Biochemist: The target is ribosome maturation factor RimM from Actinomycetota.

Target sequence: MRRWRFSANAMDAPFVPVARVVKTHGLKGEVAVKPLLDLPFDLLLEAELWAVPPIAGVSQLRLTGVRQGPKGPLLTIAGVDTLAQGRALAGATLLVRSSAVPEGWNDDEFDPIGYTVTDTVRGSLGTIMDVIYTGANDVWEIEGPFGSILIPVIDDVVHDIADDTREISVTLLPGLLDED

Starting minibinder: DKYLLVKVIYEYEGKEYSFEFMTEYPISDKEAEEIKEKFMKAKSFKEALEVAVKVVKELKKKNQ

Predicted structure:
Amino acid sequence: MRRWRFSANAMDAPFVPVARVVKTHGLKGEVAVKPLLDLPFDLLLEAELWAVPPIAGVSQLRLTGVRQGPKGPLLTIAGVDTLAQGRALAGATLLVRSSAVPEGWNDDEFDPIGYTVTDTVRGSLGTIMDVIYTGANDVWEIEGPFGSILIPVIDDVVHDIADDTREISVTLLPGLLDED
Amino acid sequence: DKYLLVKVIYEYEGKEYSFEFMTEYPISDKEAEEIKEKFMKAKSFKEALEVAVKVVKELKKKNQ
């Protein structure tokens, strides 16, 4: 049985997802994250954070520290002081208010339409024909020898973007082509 | 009306992959339930991505 699931959470105001919490790091409540926005976390120091899903007993989160760990950014979050609180945050999405993101940073000056996309196993997948902006992770719509393919723009899939040659390197997740 | 954040999670051979989608516009409770039903009917991660794309396009059309 293939495992996929979803969760849906209502938000009162416009928020921007900025990180996915992967796991705890160390004994002081640092968390290892995968970035969801191409914005240095240093620019978000002292911003209020929201966790989705919320963690029990913690209603106020604030980014107080950023450092680079061996596997990516490590965040120090006020309100996450114990290993148990950090563990409760694992898998959660961290968001900030849209107003916490510097104006103009969200402007997508990068236009991938027309870029060729190459998969590490299958070779050329084709050309990006459309970008679907989802407010969080974008999706690229590709036309090529395997037909129409949707590629979620996440770090596990997109490896390299060569602007000078207009080429993108990916590794498709299993199940994104009908042959799986 | 509220904004809806949908997190789609795919587990394959012990690895977990996730994709987040957030509605660009506030939506009614009825619209939110309709969107959730579409994701519940999806049978695969690929179908869930297709739902997300369709929802984004439909909401954009409604709010033009």

Structural biologist: Every structure and every change in binding here comes from prediction, not measurement.

Biochemist: What does L4→N + A42→G do to the binder?

Structural biologist: Predicted affinity is far lower, and no reliable complex emerges. In the parent sequence, first-strand L4 rests on the target's A8 and loop residue A42 on its W4. Both edits remove nonpolar surface, so either could be responsible.

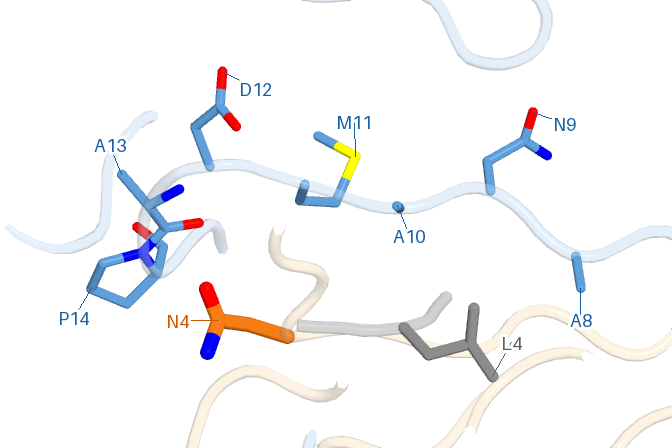
L4→N overlaid on the parent's pose near target A8 to P14, with the old side chain gray, the new one orange and target residues blue. Only one of the repeated predictions is pictured each time, with dashes for its possible hydrogen bonds; the description keeps to bonds found in a majority of the models.

Biochemist: And Y10→E + K46→E?

Structural biologist: The predicted effect is negative. First-strand E10 pairs with the target's R2 but gives up tyrosine's packing and hydrogen bond to target P174. On the second helix, E46 loses the salt bridge to target D178 and sits near E179, where like charges probably repel.

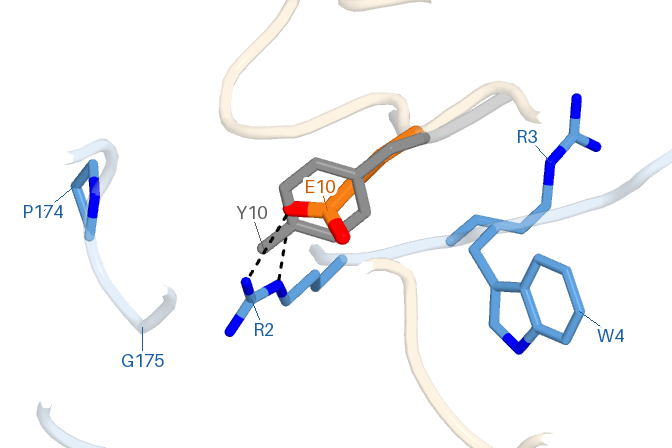
Y10→E beside target R2, W4 and P174.

Biochemist: How about I9→P + E50→R?

Structural biologist: Predicted affinity is lower. Proline lacks an amide hydrogen, and the first strand's backbone bonds to target R5 and R3 disappear. That plausibly outweighs the new salt bridge from R50, on the second helix, to target D178.

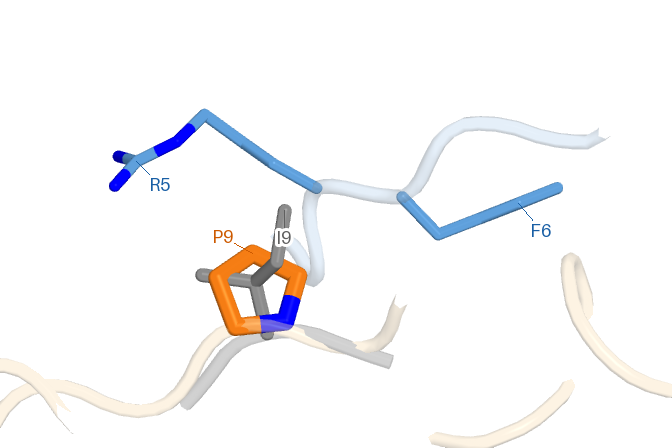
I9→P beside target R5 and F6.

Biochemist: What comes of L5→F + F39→R?

Structural biologist: The predicted effect is strongly negative, with no trustworthy placement of the binder. L5 normally nestles against target V52 and L95, where a ring may not fit. F39, on the first helix, meets target F6, a greasy partner for a charged arginine. I can't separate the two.

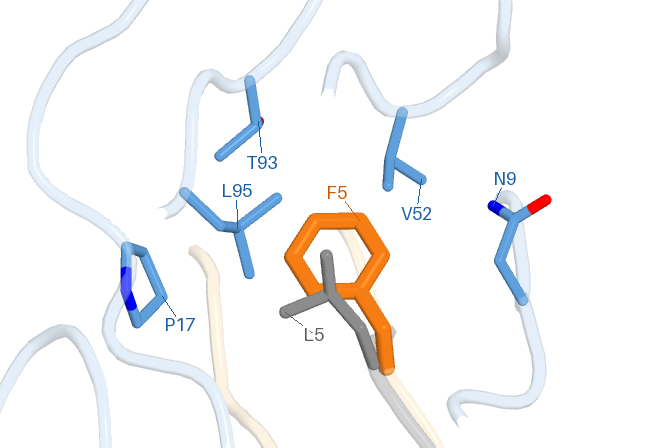
L5→F overlaid on the parent's pose near target V52, T93 and L95.

Biochemist: What about A42→G + F45→L?

Structural biologist: Predicted affinity is about the same, so neither is kept. G42 trades packing on target W4 for a backbone hydrogen bond to R2. L45, on the second helix, still touches target L173 and L176 but not P152. Glycine being tolerated here points to L4→N as the likelier problem in the first step.

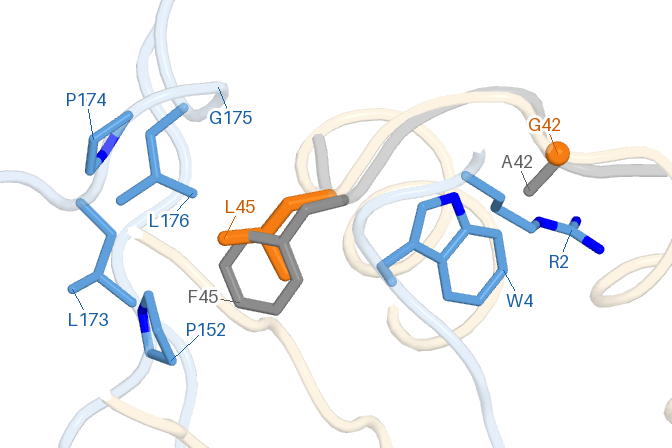
F45→L and A42→G among target R2, W4, P152, L173 and L176.

Biochemist: And S44→N + E50→K?

Structural biologist: The predicted effect is neutral. Loop residue 44 only grazes target W4 either way, and residue 50 leans on target L150 with either charge, presumably through its carbon stem.

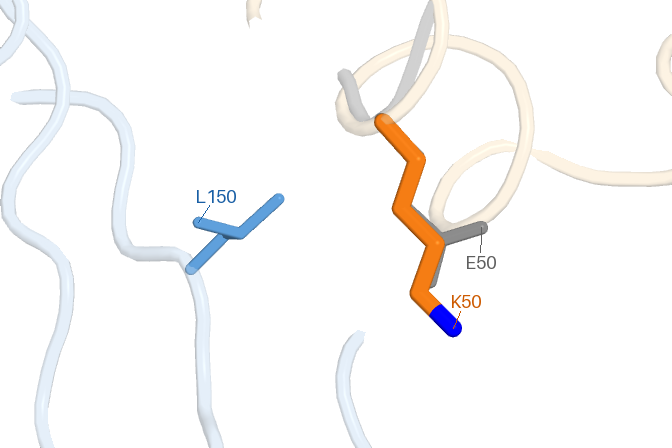
E50→K beside target L150.

Biochemist: What does F39→L + K57→R do?

Structural biologist: Predicted affinity is higher, and both enter the parent sequence. L39 preserves the contact with target F6. On the second helix, lysine pairs only with target E141, whereas arginine's broad charged group bridges D130 and E141 and the side chain lies against I132. That could explain the gain, though the edits come together.

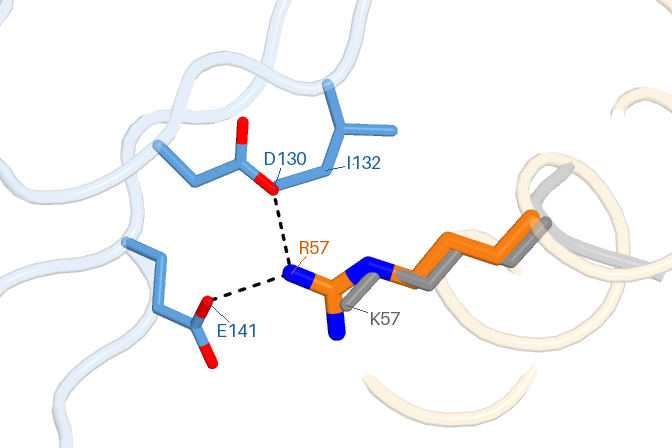
K57→R among target D130, I132 and E141.

Biochemist: How does M22→I fare?

Structural biologist: Predicted affinity barely moves, so methionine stays. This second-strand residue exchanges target P14 and F15 for M11 and G135, with a backbone bond to T134. It looks like an even trade of packing partners.

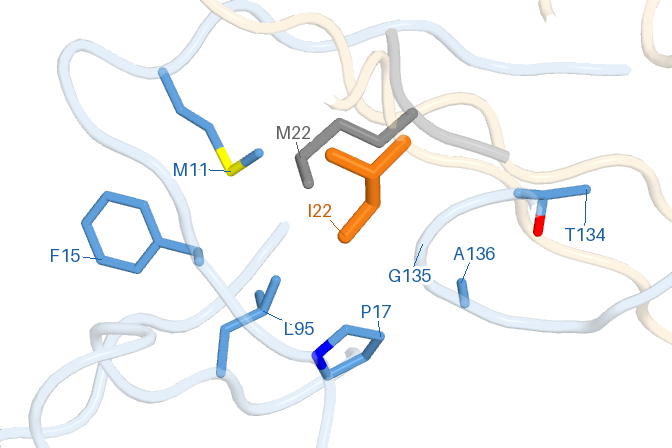
M22→I near target M11, F15, T134 and G135.

Biochemist: And M22→P + R57→K?

Structural biologist: Predicted affinity is much lower, and the binder finds no dependable position. Proline would remove methionine's reach to target P14 and F15 and could distort the strand beside T134. I suspect it more than lysine, which the starting binder accommodates at 57.

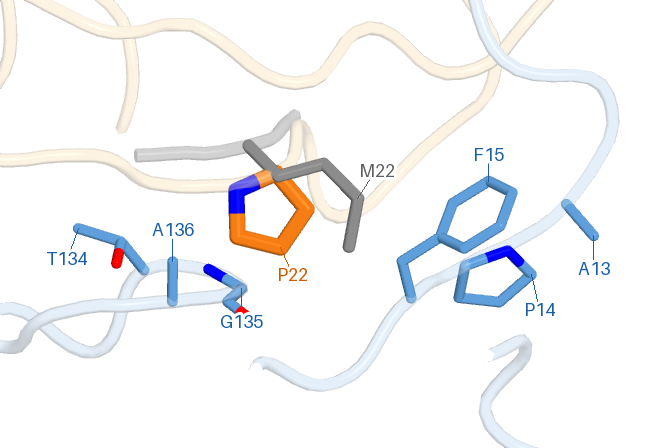
M22→P overlaid on the parent's pose near target P14, F15 and T134.

Biochemist: What about K46→R?

Structural biologist: The predicted effect is negligible. Arginine keeps lysine's packing on target L176 and adds a salt bridge to D178, while the binder's M22 slips off target P14. An extra ion pair need not pay, and K46 stays.

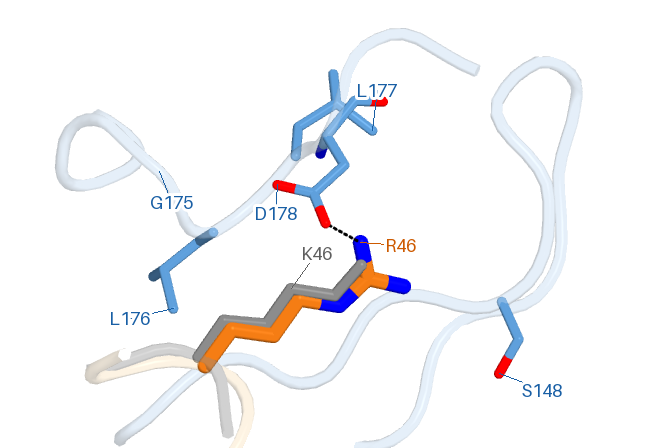
K46→R beside target L176 and D178.

Biochemist: What happens with L39→Q + R57→K?

Structural biologist: The predicted effect is negative. Yet Q39 still touches target F6, and K57 retains D130, E141 and I132, so these contacts don't explain the drop. A polar amide may suit F6 poorly, and elsewhere the binder's F45 loses target P152 and its S18 loses target R20.

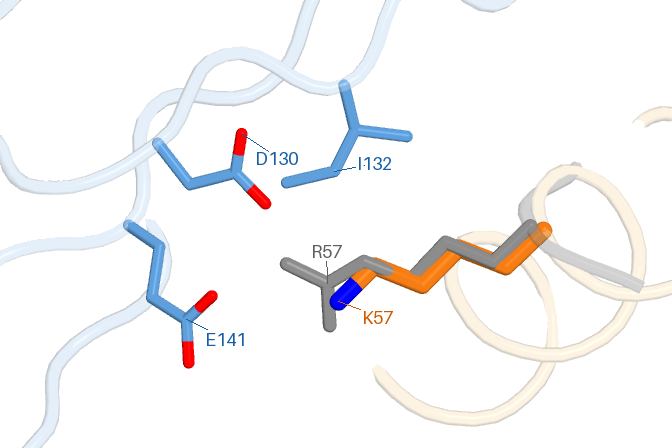
R57→K among target D130, I132 and E141.

Biochemist: And Y12→H?

Structural biologist: Predicted affinity is essentially unchanged, so tyrosine remains. Either ring lies against target P174 from the binder's first strand, suggesting that the smaller one suffices.

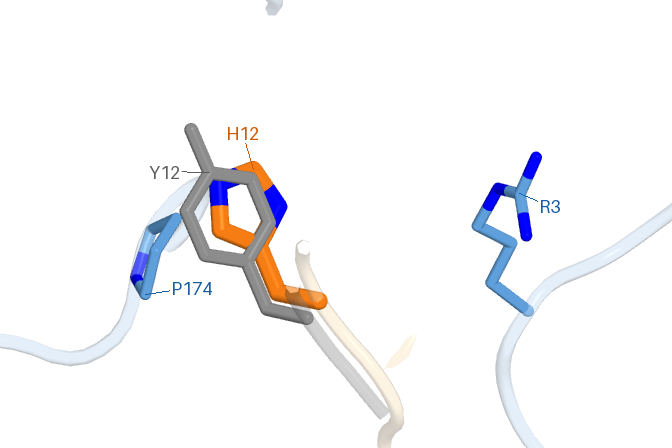
Y12→H beside target R3 and P174.

Biochemist: What does K7→R give?

Structural biologist: Predicted affinity is higher, and the edit is carried forward. The local contacts don't show why. First-strand R7 keeps hydrogen bonds to the backbones of target S7 and G91, loses V52 and remains near the like-charged R20. Elsewhere, the binder's E24 gains contacts with target T134 and G135, which may contribute.

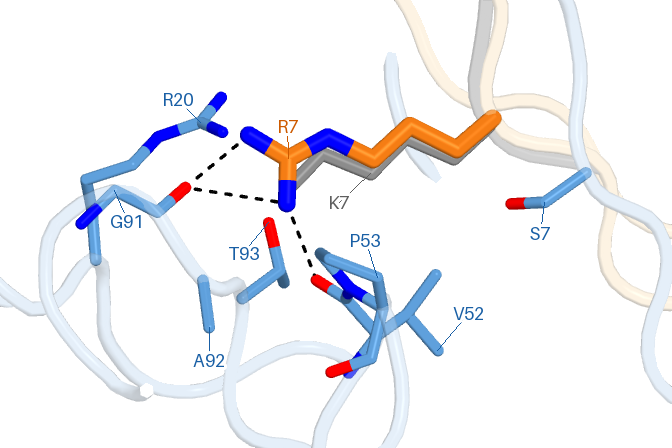
K7→R among target S7, R20, V52 and G91.

Biochemist: How about K2→F + R7→M?

Structural biologist: The predicted effect is neutral, and neither is adopted. Loop residue 2 touches target A10 either way. M7 keeps the backbone bond to target S7 and loses the one to G91, but packs on V52 and removes a charge near R20. Those changes may cancel.

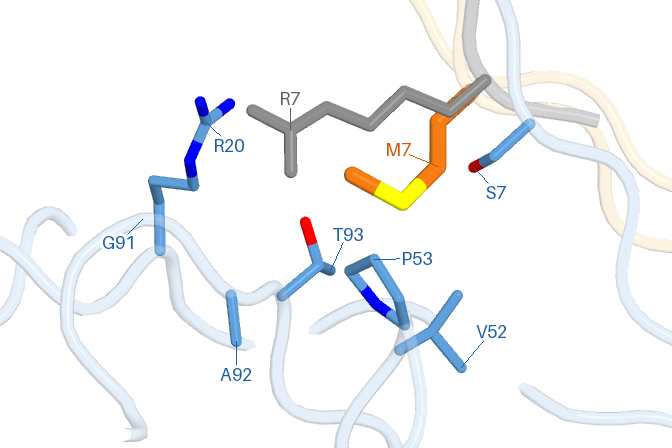
R7→M among target S7, R20, V52 and G91.

Biochemist: And Y10→L + E20→L?

Structural biologist: The predicted effect is positive, and both join the parent sequence. L10 gives up a hydrogen bond to target P174 but packs against R2, L173 and P174. Second-strand L20 likewise loses one to target T93, while keeping that packing and its backbone bonds to N137, and reaching L95. Both patches seem to welcome nonpolar side chains, though neither edit is isolated.

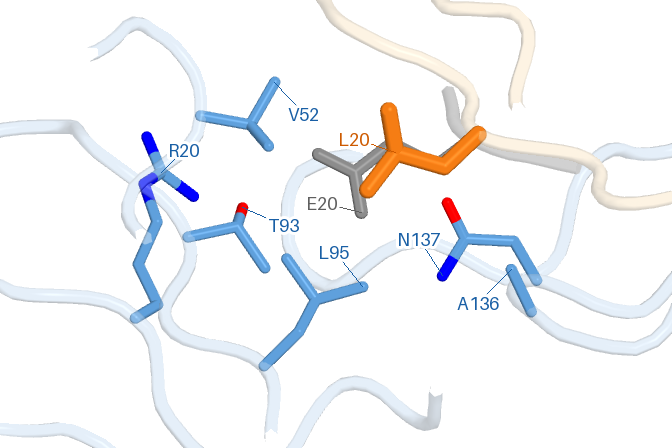
E20→L among target T93, L95 and N137.

Biochemist: What follows from Y12→P + F19→Q?

Structural biologist: Predicted affinity is lower. P12 keeps target P174 but loses R2, and may strain the strand. Second-strand Q19 hydrogen-bonds to target N137 and still touches V139, but loses phenylalanine's contact with P152. Polar bonds may be a poor substitute for that ring's packing.

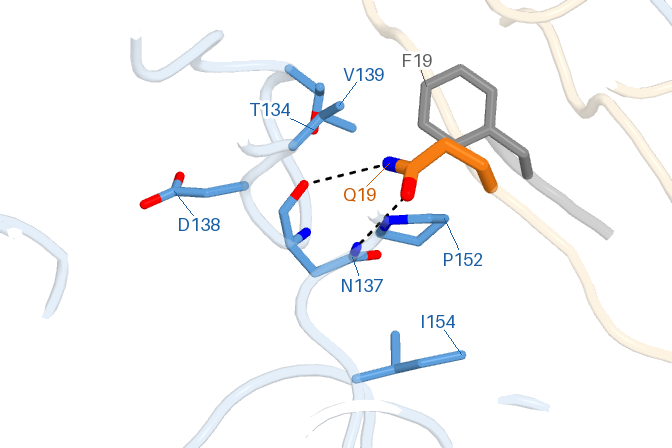
F19→Q among target N137, V139 and P152.

Biochemist: And R7→F + A42→I?

Structural biologist: The predicted effect is negative. F7 holds target S7, V52 and P53 as arginine now does, and I42 keeps target W4, adding a backbone bond. The cause is unclear, but the binder's V6 loses target F6 and its L10 loses L173 and P174, so added bulk may shift the fit.

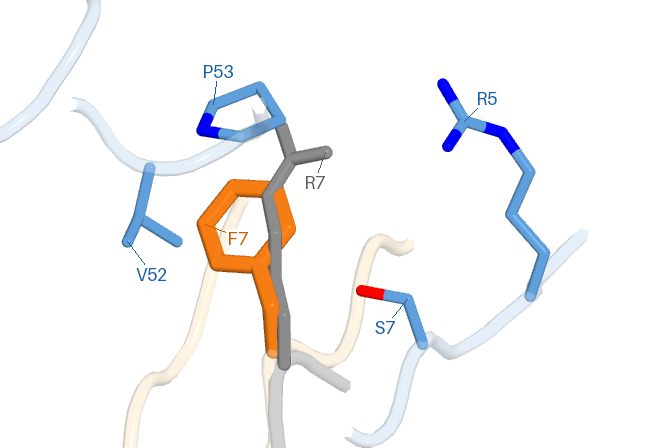
R7→F among target R5, S7, V52 and P53.

Biochemist: Which design comes out best overall?

Structural biologist: The one with K7→R + Y10→L + E20→L + F39→L + K57→R. Its predicted affinity is far higher than the starting binder's, with a confidently modelled interface.

Final sequence: DKYLLVRVILEYEGKEYSFLFMTEYPISDKEAEEIKEKLMKAKSFKEALEVAVKVVRELKKKNQ

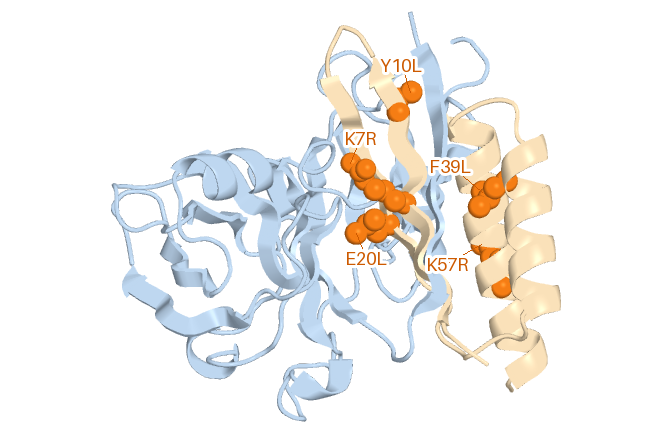
The final complex, with the target pale blue, the binder pale orange and side chains differing from the start as orange spheres.

Biochemist: So what does this target want from a binder?

Structural biologist: The predictions favor two strands anchored by backbone hydrogen bonds: binder residues 3, 5, 7, 9 and 11 along target M11, N9, S7, R5 and R3, and residues 20 and 22 against target N137 and T134.

Around them, they favor nonpolar packing: leucine at 4 on target A8 and at 5 on M11, at 10 on L173 and P174, at 20 on T93 and L95, and at 39 on F6. Phenylalanine at 19 covers target V139 and P152, alanine at 42 rests on W4, and the binder's L49, V53 and V56 cover the patch around target I132 and L150.

Positive charge suits binder positions 46 and 57, facing target D178 and the D130 and E141 pair. Arginine is favored over lysine at 7 and probably at 57, while positions 2, 44 and 50 seem permissive.

The predictions argue against proline in the strands, an acid at 46, polar replacements at 4, 19 or 39, and extra bulk at 5 or 42. Those warnings all come from paired edits, so each is an inference.